Mutational review of a nanobody against a Qipengyuania PilZ domain-containing protein

The target was a PilZ domain-containing protein from Qipengyuania, modelled with this sequence: MTLQQRTFDRAASNLVIDCIVLRRRERAILCDISASGCRMELFDGFVQLGSTIIFELDERLAFAGEVVWTRGGEAGVQFTKPLPASIMTALEM

The starting nanobody, numbered sequentially along its chain, was: QVQLQESGGGLVQPGGSLRLSCAASGSGFSKYNLGWYRQPPGKQREWVATITSRGRTFYADSVKGRFAISRDNAKNTVYLQMNDLKPEDTAVYYCNAFRGRDNSWGQGTQVTVSS

Computed backbone of the complex, before any changes:
């Protein structure tokens, strides 16, 4: 059973991923992912401009970004550093 | 914390429809975000659809327009209406409830779409 091997699930061009926002565990959908950033939406609630978000791929792989814009329920995220190849490979990019 | 039980799976011909149900026991159902995931034969589990505690819906691109997620808080139940089924929809379908650190899964129900 592989239901708990990862903290994210992939469906076509979108990624459902667990993340930490203001010390709370949340779940989000990410879109338009690149090495430098993405668009995101929390399944419940909103992020605020300037917030740091930690995205968790599994217990050993995580990456962080900052909210650089918000529009309705969506937010743009700039990663704190370009995603390394190990993370890009885990995302199958 | 909730406990989840799926039902409604079965064998169906391409183009057919099925409605999956997931009944929850425990408290606080209305506060949970609810989702459906599926695991096709020989593949990893993939996300299908989510309905939030406030009623917003999200769908994977592969099912958008064909599947509809809904919830009935009075019955502590989430549904997945699956229309225009295709052989690639064949999978074990899992119900998920998520809120903060609570992350509960059902046992799964098999959907088989014969070509």
């Amino acid at each position: 059973m592989t239901l708990q091997q990862r903290t994210f699930d992939r469906a076509a061009s979108n990624l459902v991923i667990d993340c930490i926002v203001l010390r709370r565990r949340e779940r989000a959908i990410l879109c338009d992912i690149s090495a430098s950033g993405c668009r995101m939406e929390l399944f419940d609630g909103f992020v605020q401009l300037g917030s740091t978000i930690i995205f968790e791929l599994d217990e050993r792989l995580a990456f962080a970004g900052e909210v650089v814009w918000t529009r309705g329920g969506e937010a743009g995220v700039q990663f704190t550093k370009p995603l390394p190849a190990s993370i890009m490979t885990a995302l199958e990019m | 914390q909730v406990q989840l039980q799926e039902s409604g799976g079965g064998l169906v011909q391409p183009g057919g429809s099925l409605r999956l149900s997931c009944a929850a026991s425990g408290s606080g159902f209305s506060k949970y975000n609810l989702g459906w995931y599926r695991q096709p034969p020989g593949k990893q589990r993939e996300w299908v659809a989510t309905i939030t505690s406030r009623g917003r819906t999200f769908y994977a691109d592969s099912v958008k327009g064909r599947f509809a997620i809904s919830r009935d808080n009075a019955k502590n139940t989430v549904y997945l209406q699956m229309n225009d089924l295709k052989p690639e929809d064949t999978a074990v379908y899992y119900c998920n409830a998520f809120r903060g650190r609570d992350n509960s899964w059902g046992q799964g129900t098999q959907v088989t779409v014969s070509s």

All structures and binding outcomes here were predicted by computer, and none was measured.

The first design introduced p.Arg56Lys and p.Phe98Pro into the starting binder, and I read the pair as a large loss for predicted binding. In the binder, Arg56 of CDR2 had formed a salt bridge with target Glu41, and Phe98 of CDR3 had rested against the target's strand residues Glu26 and Arg27. The variant could not be placed reliably. Proline removes the aromatic surface and constrains the backbone, while lysine keeps the charge with less reach, so either may have contributed. The starting sequence remained the baseline.

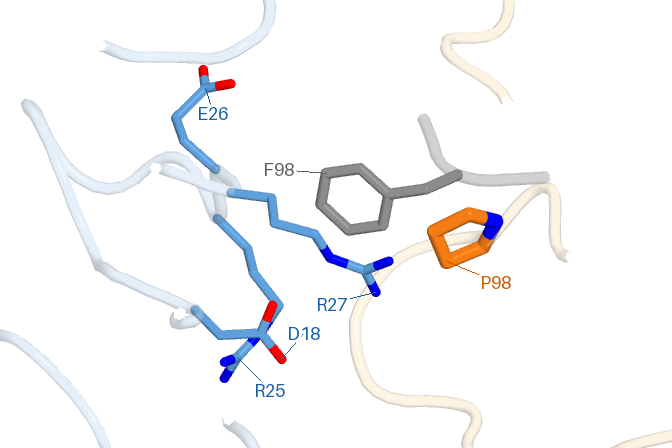
The p.Phe98Pro variant is laid onto the earlier pose, with the old side chain gray, the new one orange, and target Asp18, Arg25, Glu26 and Arg27 blue. These views use one predicted model apiece and draw its polar contacts as dashes; a bond that most other predictions lack is treated as absent in the text.

With p.Ser53Tyr and p.Phe98Leu, predicted affinity for the target decreased sharply. Binder Ser53 in CDR2 had only grazed Asp44 in a target loop, and no dependable complex emerged after the change. Leucine may have been a poor substitute for the flat ring at position 98, or the bulky tyrosine may have crowded that loop.

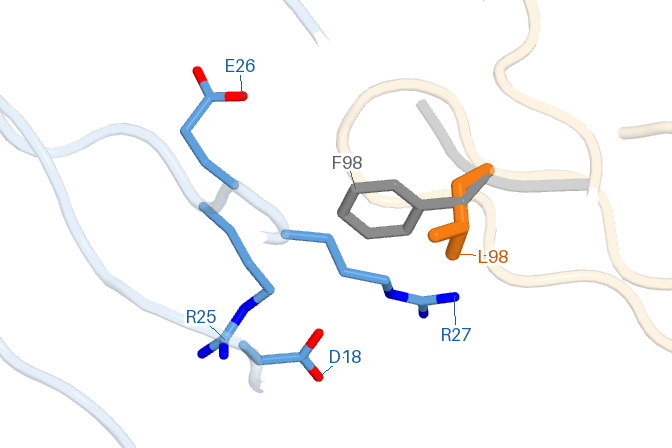
The p.Phe98Leu variant is overlaid on the earlier pose beside target Arg25, Glu26 and Arg27.

For p.Phe98Asn with p.Gly100Asn, the computed binding verdict was unfavorable. The binder's ring against target Glu26 and Arg27 became a small polar amide, and its Gly100, at the fringe of target Arg25, acquired a side chain. The binding geometry was left uncertain, but lost packing and a less flexible CDR3 were both plausible costs.

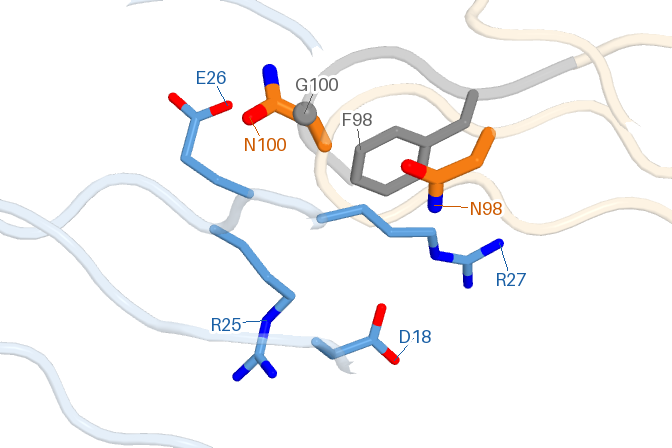
The mutations p.Phe98Asn and p.Gly100Asn are shown with target Arg25, Glu26 and Arg27.

With p.Thr50Leu, p.Thr52Ser and p.Arg56Lys, all in CDR2, the modelled association seemed to deteriorate. Both binder threonines had lain against the target's loop residue Phe43, close to the salt bridge between binder Arg56 and target Glu41. Enlarging one threonine and trimming the other may have spoiled the fit around that ring, although there was no trustworthy pose to confirm it.

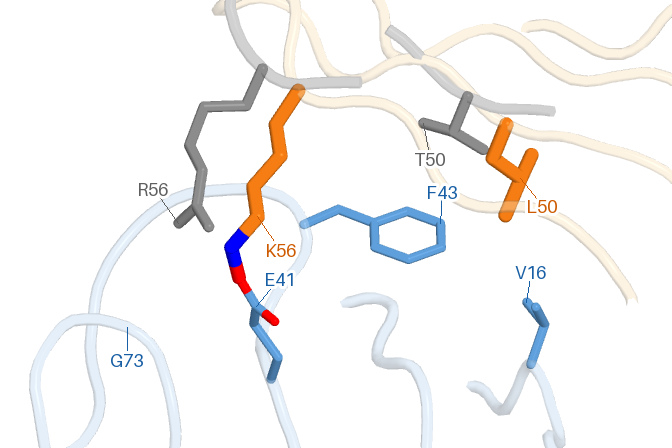
The mutations p.Arg56Lys and p.Thr50Leu are shown with target Val16, Glu41 and Phe43.

The outcome of p.Thr50Tyr and p.Arg56Asn was a predicted loss of binding. A large ring replaced the compact threonine next to target Phe43, and a short, neutral asparagine could not reproduce the salt bridge to target Glu41. The binder's position was again unresolved, so crowding could not be distinguished from loss of charge.

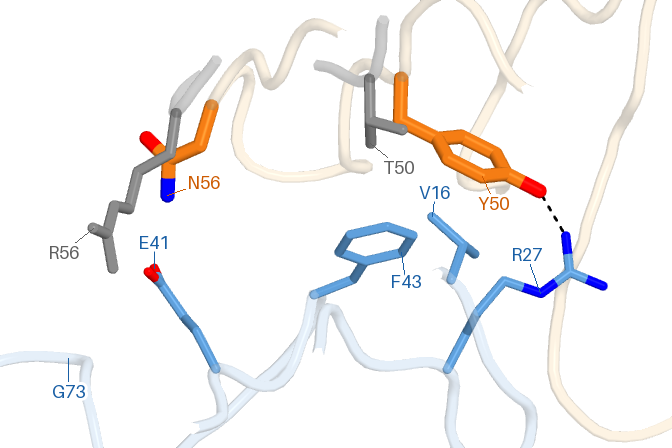
The mutations p.Thr50Tyr and p.Arg56Asn appear with target Val16, Arg27, Glu41 and Phe43.

With p.Lys31Arg and p.Arg54Lys, the binder was predicted to hold the target much more tightly. Binder position 31 in CDR1 made no consistent target contact with either side chain. In CDR2, Arg54 had formed a salt bridge with target Asp44, which Lys54 only brushed. These contacts did not explain the gain, and neither mutation was tested alone. Both were carried forward as the new baseline.

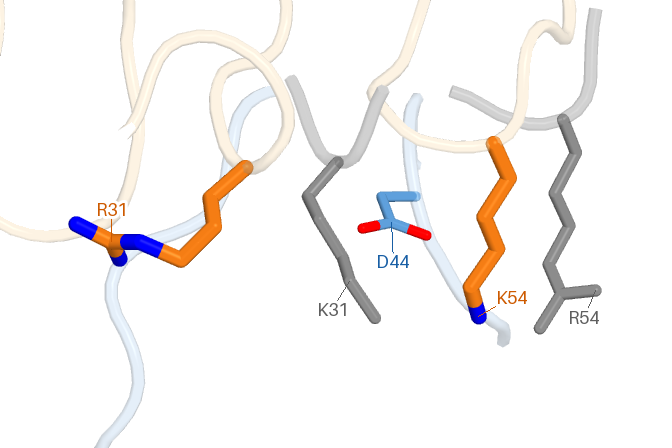
The mutations p.Arg54Lys and p.Lys31Arg are shown with target Asp44.

I read the next design, p.Phe58Tyr with p.Phe98Tyr, as a large loss for predicted binding. Binder Phe58 had packed against target Glu41 and Phe43, whereas Tyr58 lay against Ile29 and Glu41 and hydrogen-bonded to the latter. Binder residue 98 kept its contact with target Arg27 but left Phe43. The pose shifted, taking binder Trp47 and Thr52 off target Phe43 and breaking the hydrogen bond from binder Asn103 to target Arg27. New contacts, including binder Asn33 on target Phe43, apparently did not compensate.

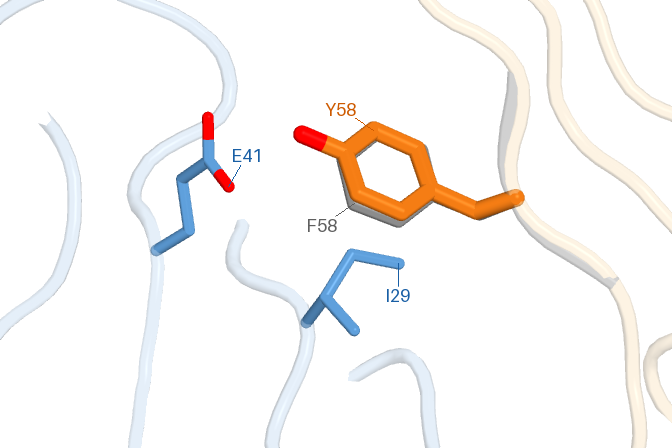
The mutation p.Phe58Tyr is shown with target Ile29 and Glu41, the old binder laid onto the new pose.

The p.Asn33Thr and p.Phe98Ala variant's computed affinity fell steeply. Binder Asn33 in CDR1 had made only marginal contact with target Asp44, while binder Phe98 had packed against both Arg27 and Phe43 of the target. No reliable arrangement was found for the variant. A methyl group could hardly span those two residues, which made the missing ring a likely contributor.

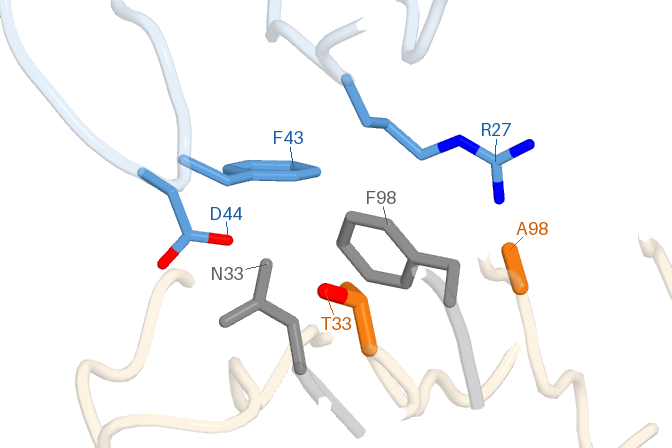
The mutations p.Phe98Ala and p.Asn33Thr appear with target Arg27, Phe43 and Asp44.

For p.Thr52Ile, p.Phe98Tyr and p.Asn103Asp together, the predicted binding verdict was favorable. Binder Ile52, larger and more hydrophobic than threonine, extended its packing from target Phe43 to include Glu41. Binder Tyr98 retained the contacts with target Arg27 and Phe43, and the negative charge of Asp103 turned a hydrogen bond with that arginine into a salt bridge.

The pose also moved. Binder Asn33 now packed against target Phe43 and hydrogen-bonded to Asp44, while binder Trp47 and Phe58 left Phe43 and binder Asn96 lost its hydrogen bond to target Arg27. Charge pairing and broader packing at position 52 could each have helped. The design became the baseline, with all three mutations added to the earlier two.

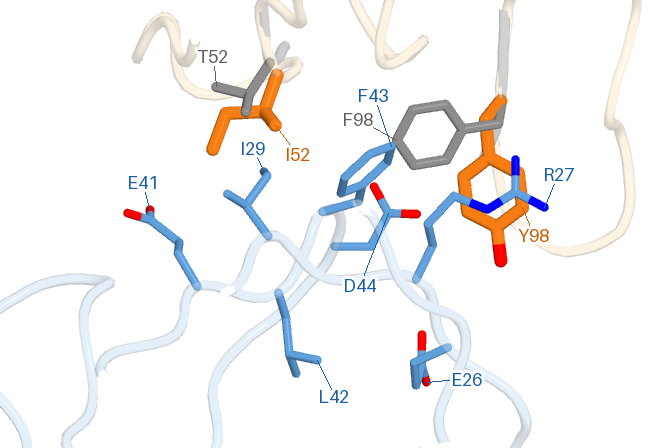
The mutations p.Phe98Tyr and p.Thr52Ile are shown near target Arg27, Glu41, Phe43 and Asp44, the old binder laid onto the new pose.

With p.Lys54Gln and p.Tyr98Ala, the modelled association seemed to deteriorate severely. In the new baseline, binder Lys54 formed a salt bridge with target Glu41 and a hydrogen bond to the backbone of target Gly45. Glutamine removed that charge, and alanine removed the ring lying against target Arg27 and Phe43. Weakening CDR2 and CDR3 at once may be why the variant could not be positioned with confidence.

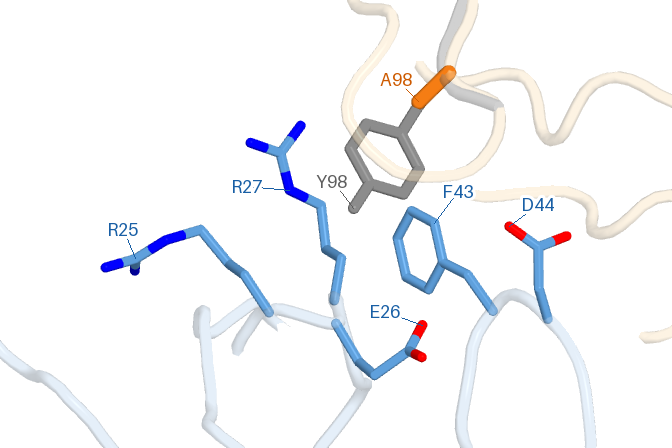
The p.Tyr98Ala variant is laid onto the earlier pose near target Glu26, Arg27 and Phe43.

The outcome of p.Phe58Val and p.Asp103Gln was a large predicted loss of binding. Binder Phe58 had covered target Ile29 and Glu41, whereas the smaller valine touched Asn14 and Ile29. Binder Gln103 still reached target Arg27, but with a hydrogen bond in place of the salt bridge. Binder Ile52 and Arg56 also stopped packing against target Glu41, suggesting a cost in both surface fit and charge pairing.

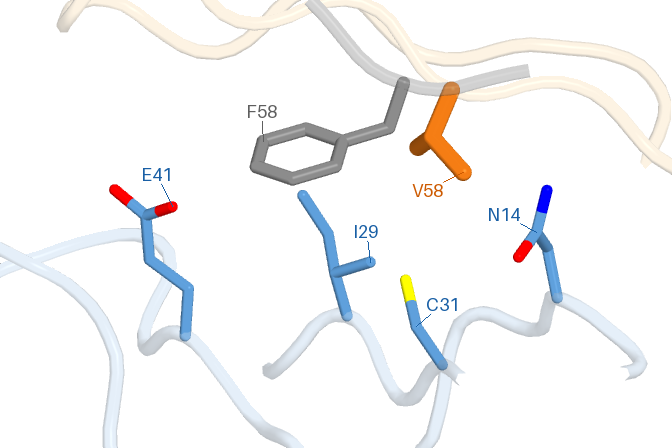
The mutation p.Phe58Val is shown with target Asn14, Ile29, Cys31 and Glu41.

With p.Lys54Asn and p.Gly100Ile, the binder was expected to bind far less tightly. Binder Asn54 scarcely reached target Glu41, giving up both the salt bridge and the bond to the target's Gly45 backbone, and binder Ile52 and Arg56 again lost their packing on that glutamate. Binder Ile100 gained packing and a backbone hydrogen bond with target Asp44, but these seemed insufficient to replace a long, positive side chain at position 54.

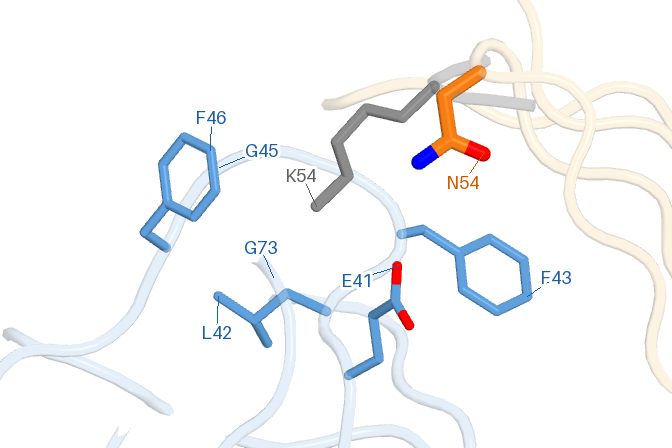
The mutation p.Lys54Asn appears with target Glu41, Leu42, Gly45 and Phe46.

I read p.Ile52Thr, p.Tyr98Asn and p.Asp103Asn as a major loss for computed binding. Two binder positions reverted to their starting residues, and position 98 lost its ring. The complex was too uncertain for contacts to be assigned. Target Arg27 had been held by both an aromatic face and a negative charge, and withdrawing the two together probably mattered.

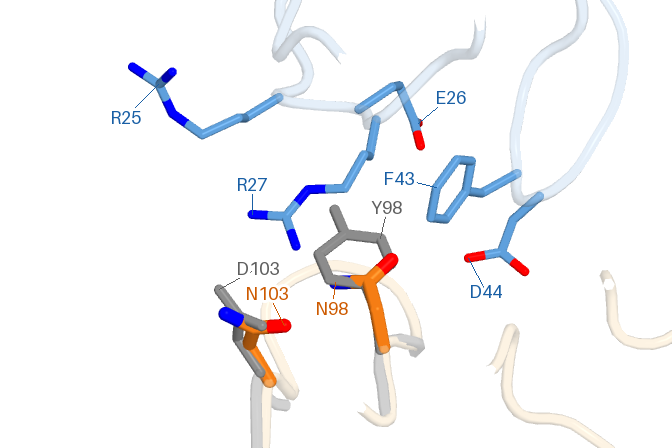
The variant with p.Tyr98Asn and p.Asp103Asn is overlaid on the earlier pose near target Glu26, Arg27 and Phe43.

The p.Asn96Ile and p.Gly100Ala variant's predicted affinity decreased. Binder Asn96 and Gly100 had only skimmed target Arg27 and Asp44, respectively, and neither replacement kept a stable contact. Binder Tyr98, though unchanged, traded its packing on target Arg27 for Val16. These peripheral CDR3 residues may therefore have helped to position the ring.

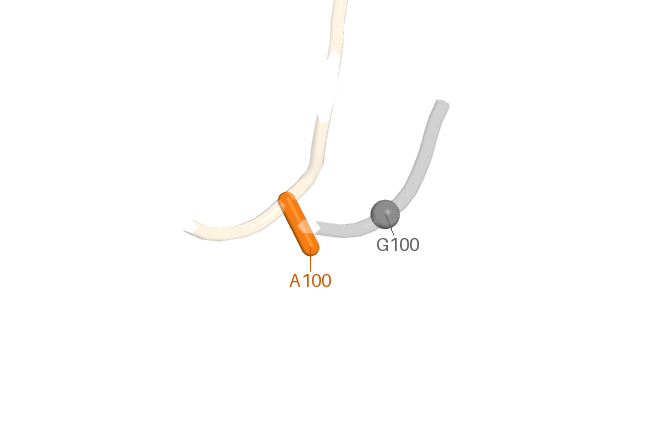
The mutation p.Gly100Ala is shown with the old binder laid onto the new pose and no target residue near enough to draw.

For p.Lys54Arg, p.Tyr98Phe and p.Asp103Asn, all reversions, the computed binding verdict was strongly unfavorable. Binder Arg54 kept the salt bridge to target Glu41 and bonded to the target backbone at Leu42 instead of Gly45, and binder Phe98 kept the same packing partners as tyrosine. The visible losses were at binder Asn103, which hardly met target Arg27, and binder Ile52, which came off target Glu41. The missing salt bridge at position 103 was a plausible cause, though not an isolated one.

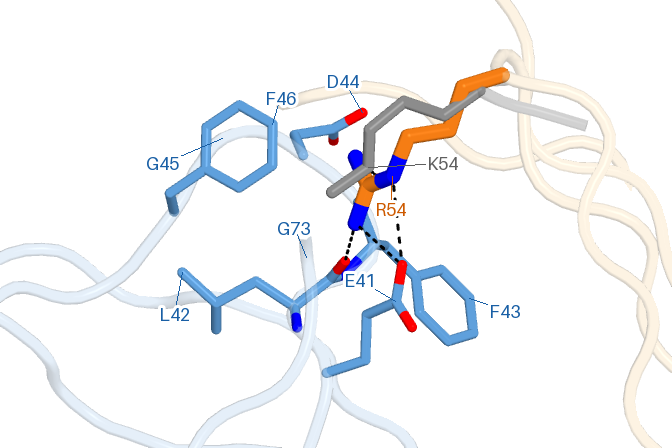
The mutation p.Lys54Arg is shown with target residues Glu41 through Phe46.

With p.Ile52Leu, p.Ser53Asp and p.Tyr59Phe, the modelled association seemed to weaken. Binder Leu52 lay against target Phe43 and Asp44, where isoleucine had met Glu41 and Phe43. Binder Asp53 replaced a light contact with a negative charge close to target Asp44, probably a repulsive pairing. Binder residue 59 lost its backbone hydrogen bond to target Asn14. The pose shifted, restoring some earlier contacts but detaching binder Asn33 from target Phe43 and Asp44.

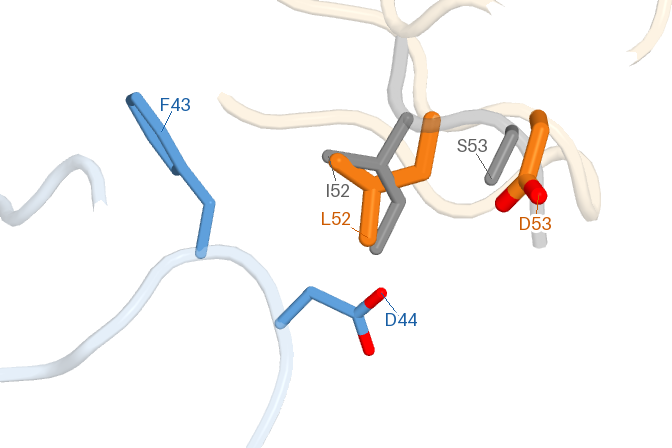
The mutations p.Ile52Leu and p.Ser53Asp appear with target Phe43 and Asp44, the old binder laid onto the new pose.

The outcome of p.Ile52Leu and p.Phe58Tyr was a predicted gain in binding, and both were kept. Here binder Leu52 preserved the packing on target Glu41 and Phe43. Binder Tyr58 retained target Ile29 and Glu41, added Cys31, and hydrogen-bonded to Glu41 and Glu74, acidic strand residues well suited to a hydroxyl donor. Binder Lys54 gained packing on target Glu41, binder Arg56 moved its packing to target Glu74, and binder Gly100 gained a backbone hydrogen bond to target Asp44. Each mutation had appeared earlier in a losing design, so their value probably depended on the surrounding residues and the pose.

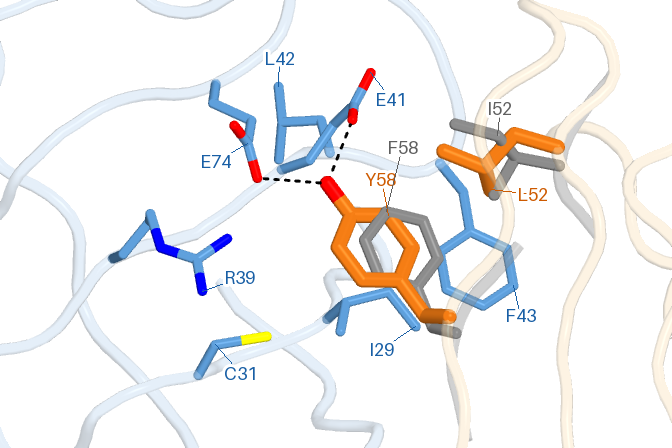
The mutations p.Phe58Tyr and p.Ile52Leu are shown with target Ile29, Cys31, Glu41, Phe43 and Glu74.

That design was the best overall, with a confidently modelled interface and much better predicted binding than the start. It carried p.Lys31Arg, p.Thr52Leu, p.Arg54Lys, p.Phe58Tyr, p.Phe98Tyr and p.Asn103Asp: QVQLQESGGGLVQPGGSLRLSCAASGSGFSRYNLGWYRQPPGKQREWVATILSKGRTYYADSVKGRFAISRDNAKNTVYLQMNDLKPEDTAVYYCNAYRGRDDSWGQGTQVTVSS

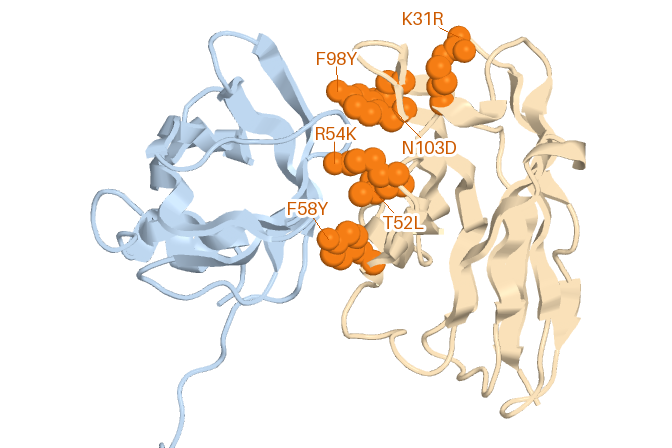
The whole final complex is shown with the target pale blue, the binder pale orange, and side chains that differ from the start as orange spheres.

The predictions favored a binder that engaged three neighboring features of the target, although mutations always came in groups and individual preferences remained inferences. Target Arg27 was best met by an aromatic ring at binder position 98 and an aspartate at 103. The acidic patch of target Glu41 and Glu74 suited long, positive side chains at binder positions 54 and 56, lysine and arginine respectively, and a ring at 58, with tyrosine favored in the final setting. Target Phe43 was surrounded by binder Asn33, a compact Thr50, an aliphatic leucine or isoleucine at 52, and the ring at 98. Binder framework Trp47, never mutated, added packing across target Asn14, Leu15, Val16 and Ile29.

The predictions disfavored every design with a nonaromatic residue at binder position 98, and every one that removed the charge at 54 or 56 or gave up Asp103 once it was present. They also went against designs with bulk at binder position 50, a small side chain at 58, an acid at 53 beside target Asp44, or replacements for binder Asn96 and Gly100. New contacts were favored only when the hold on target Arg27, Glu41 and Phe43 was preserved.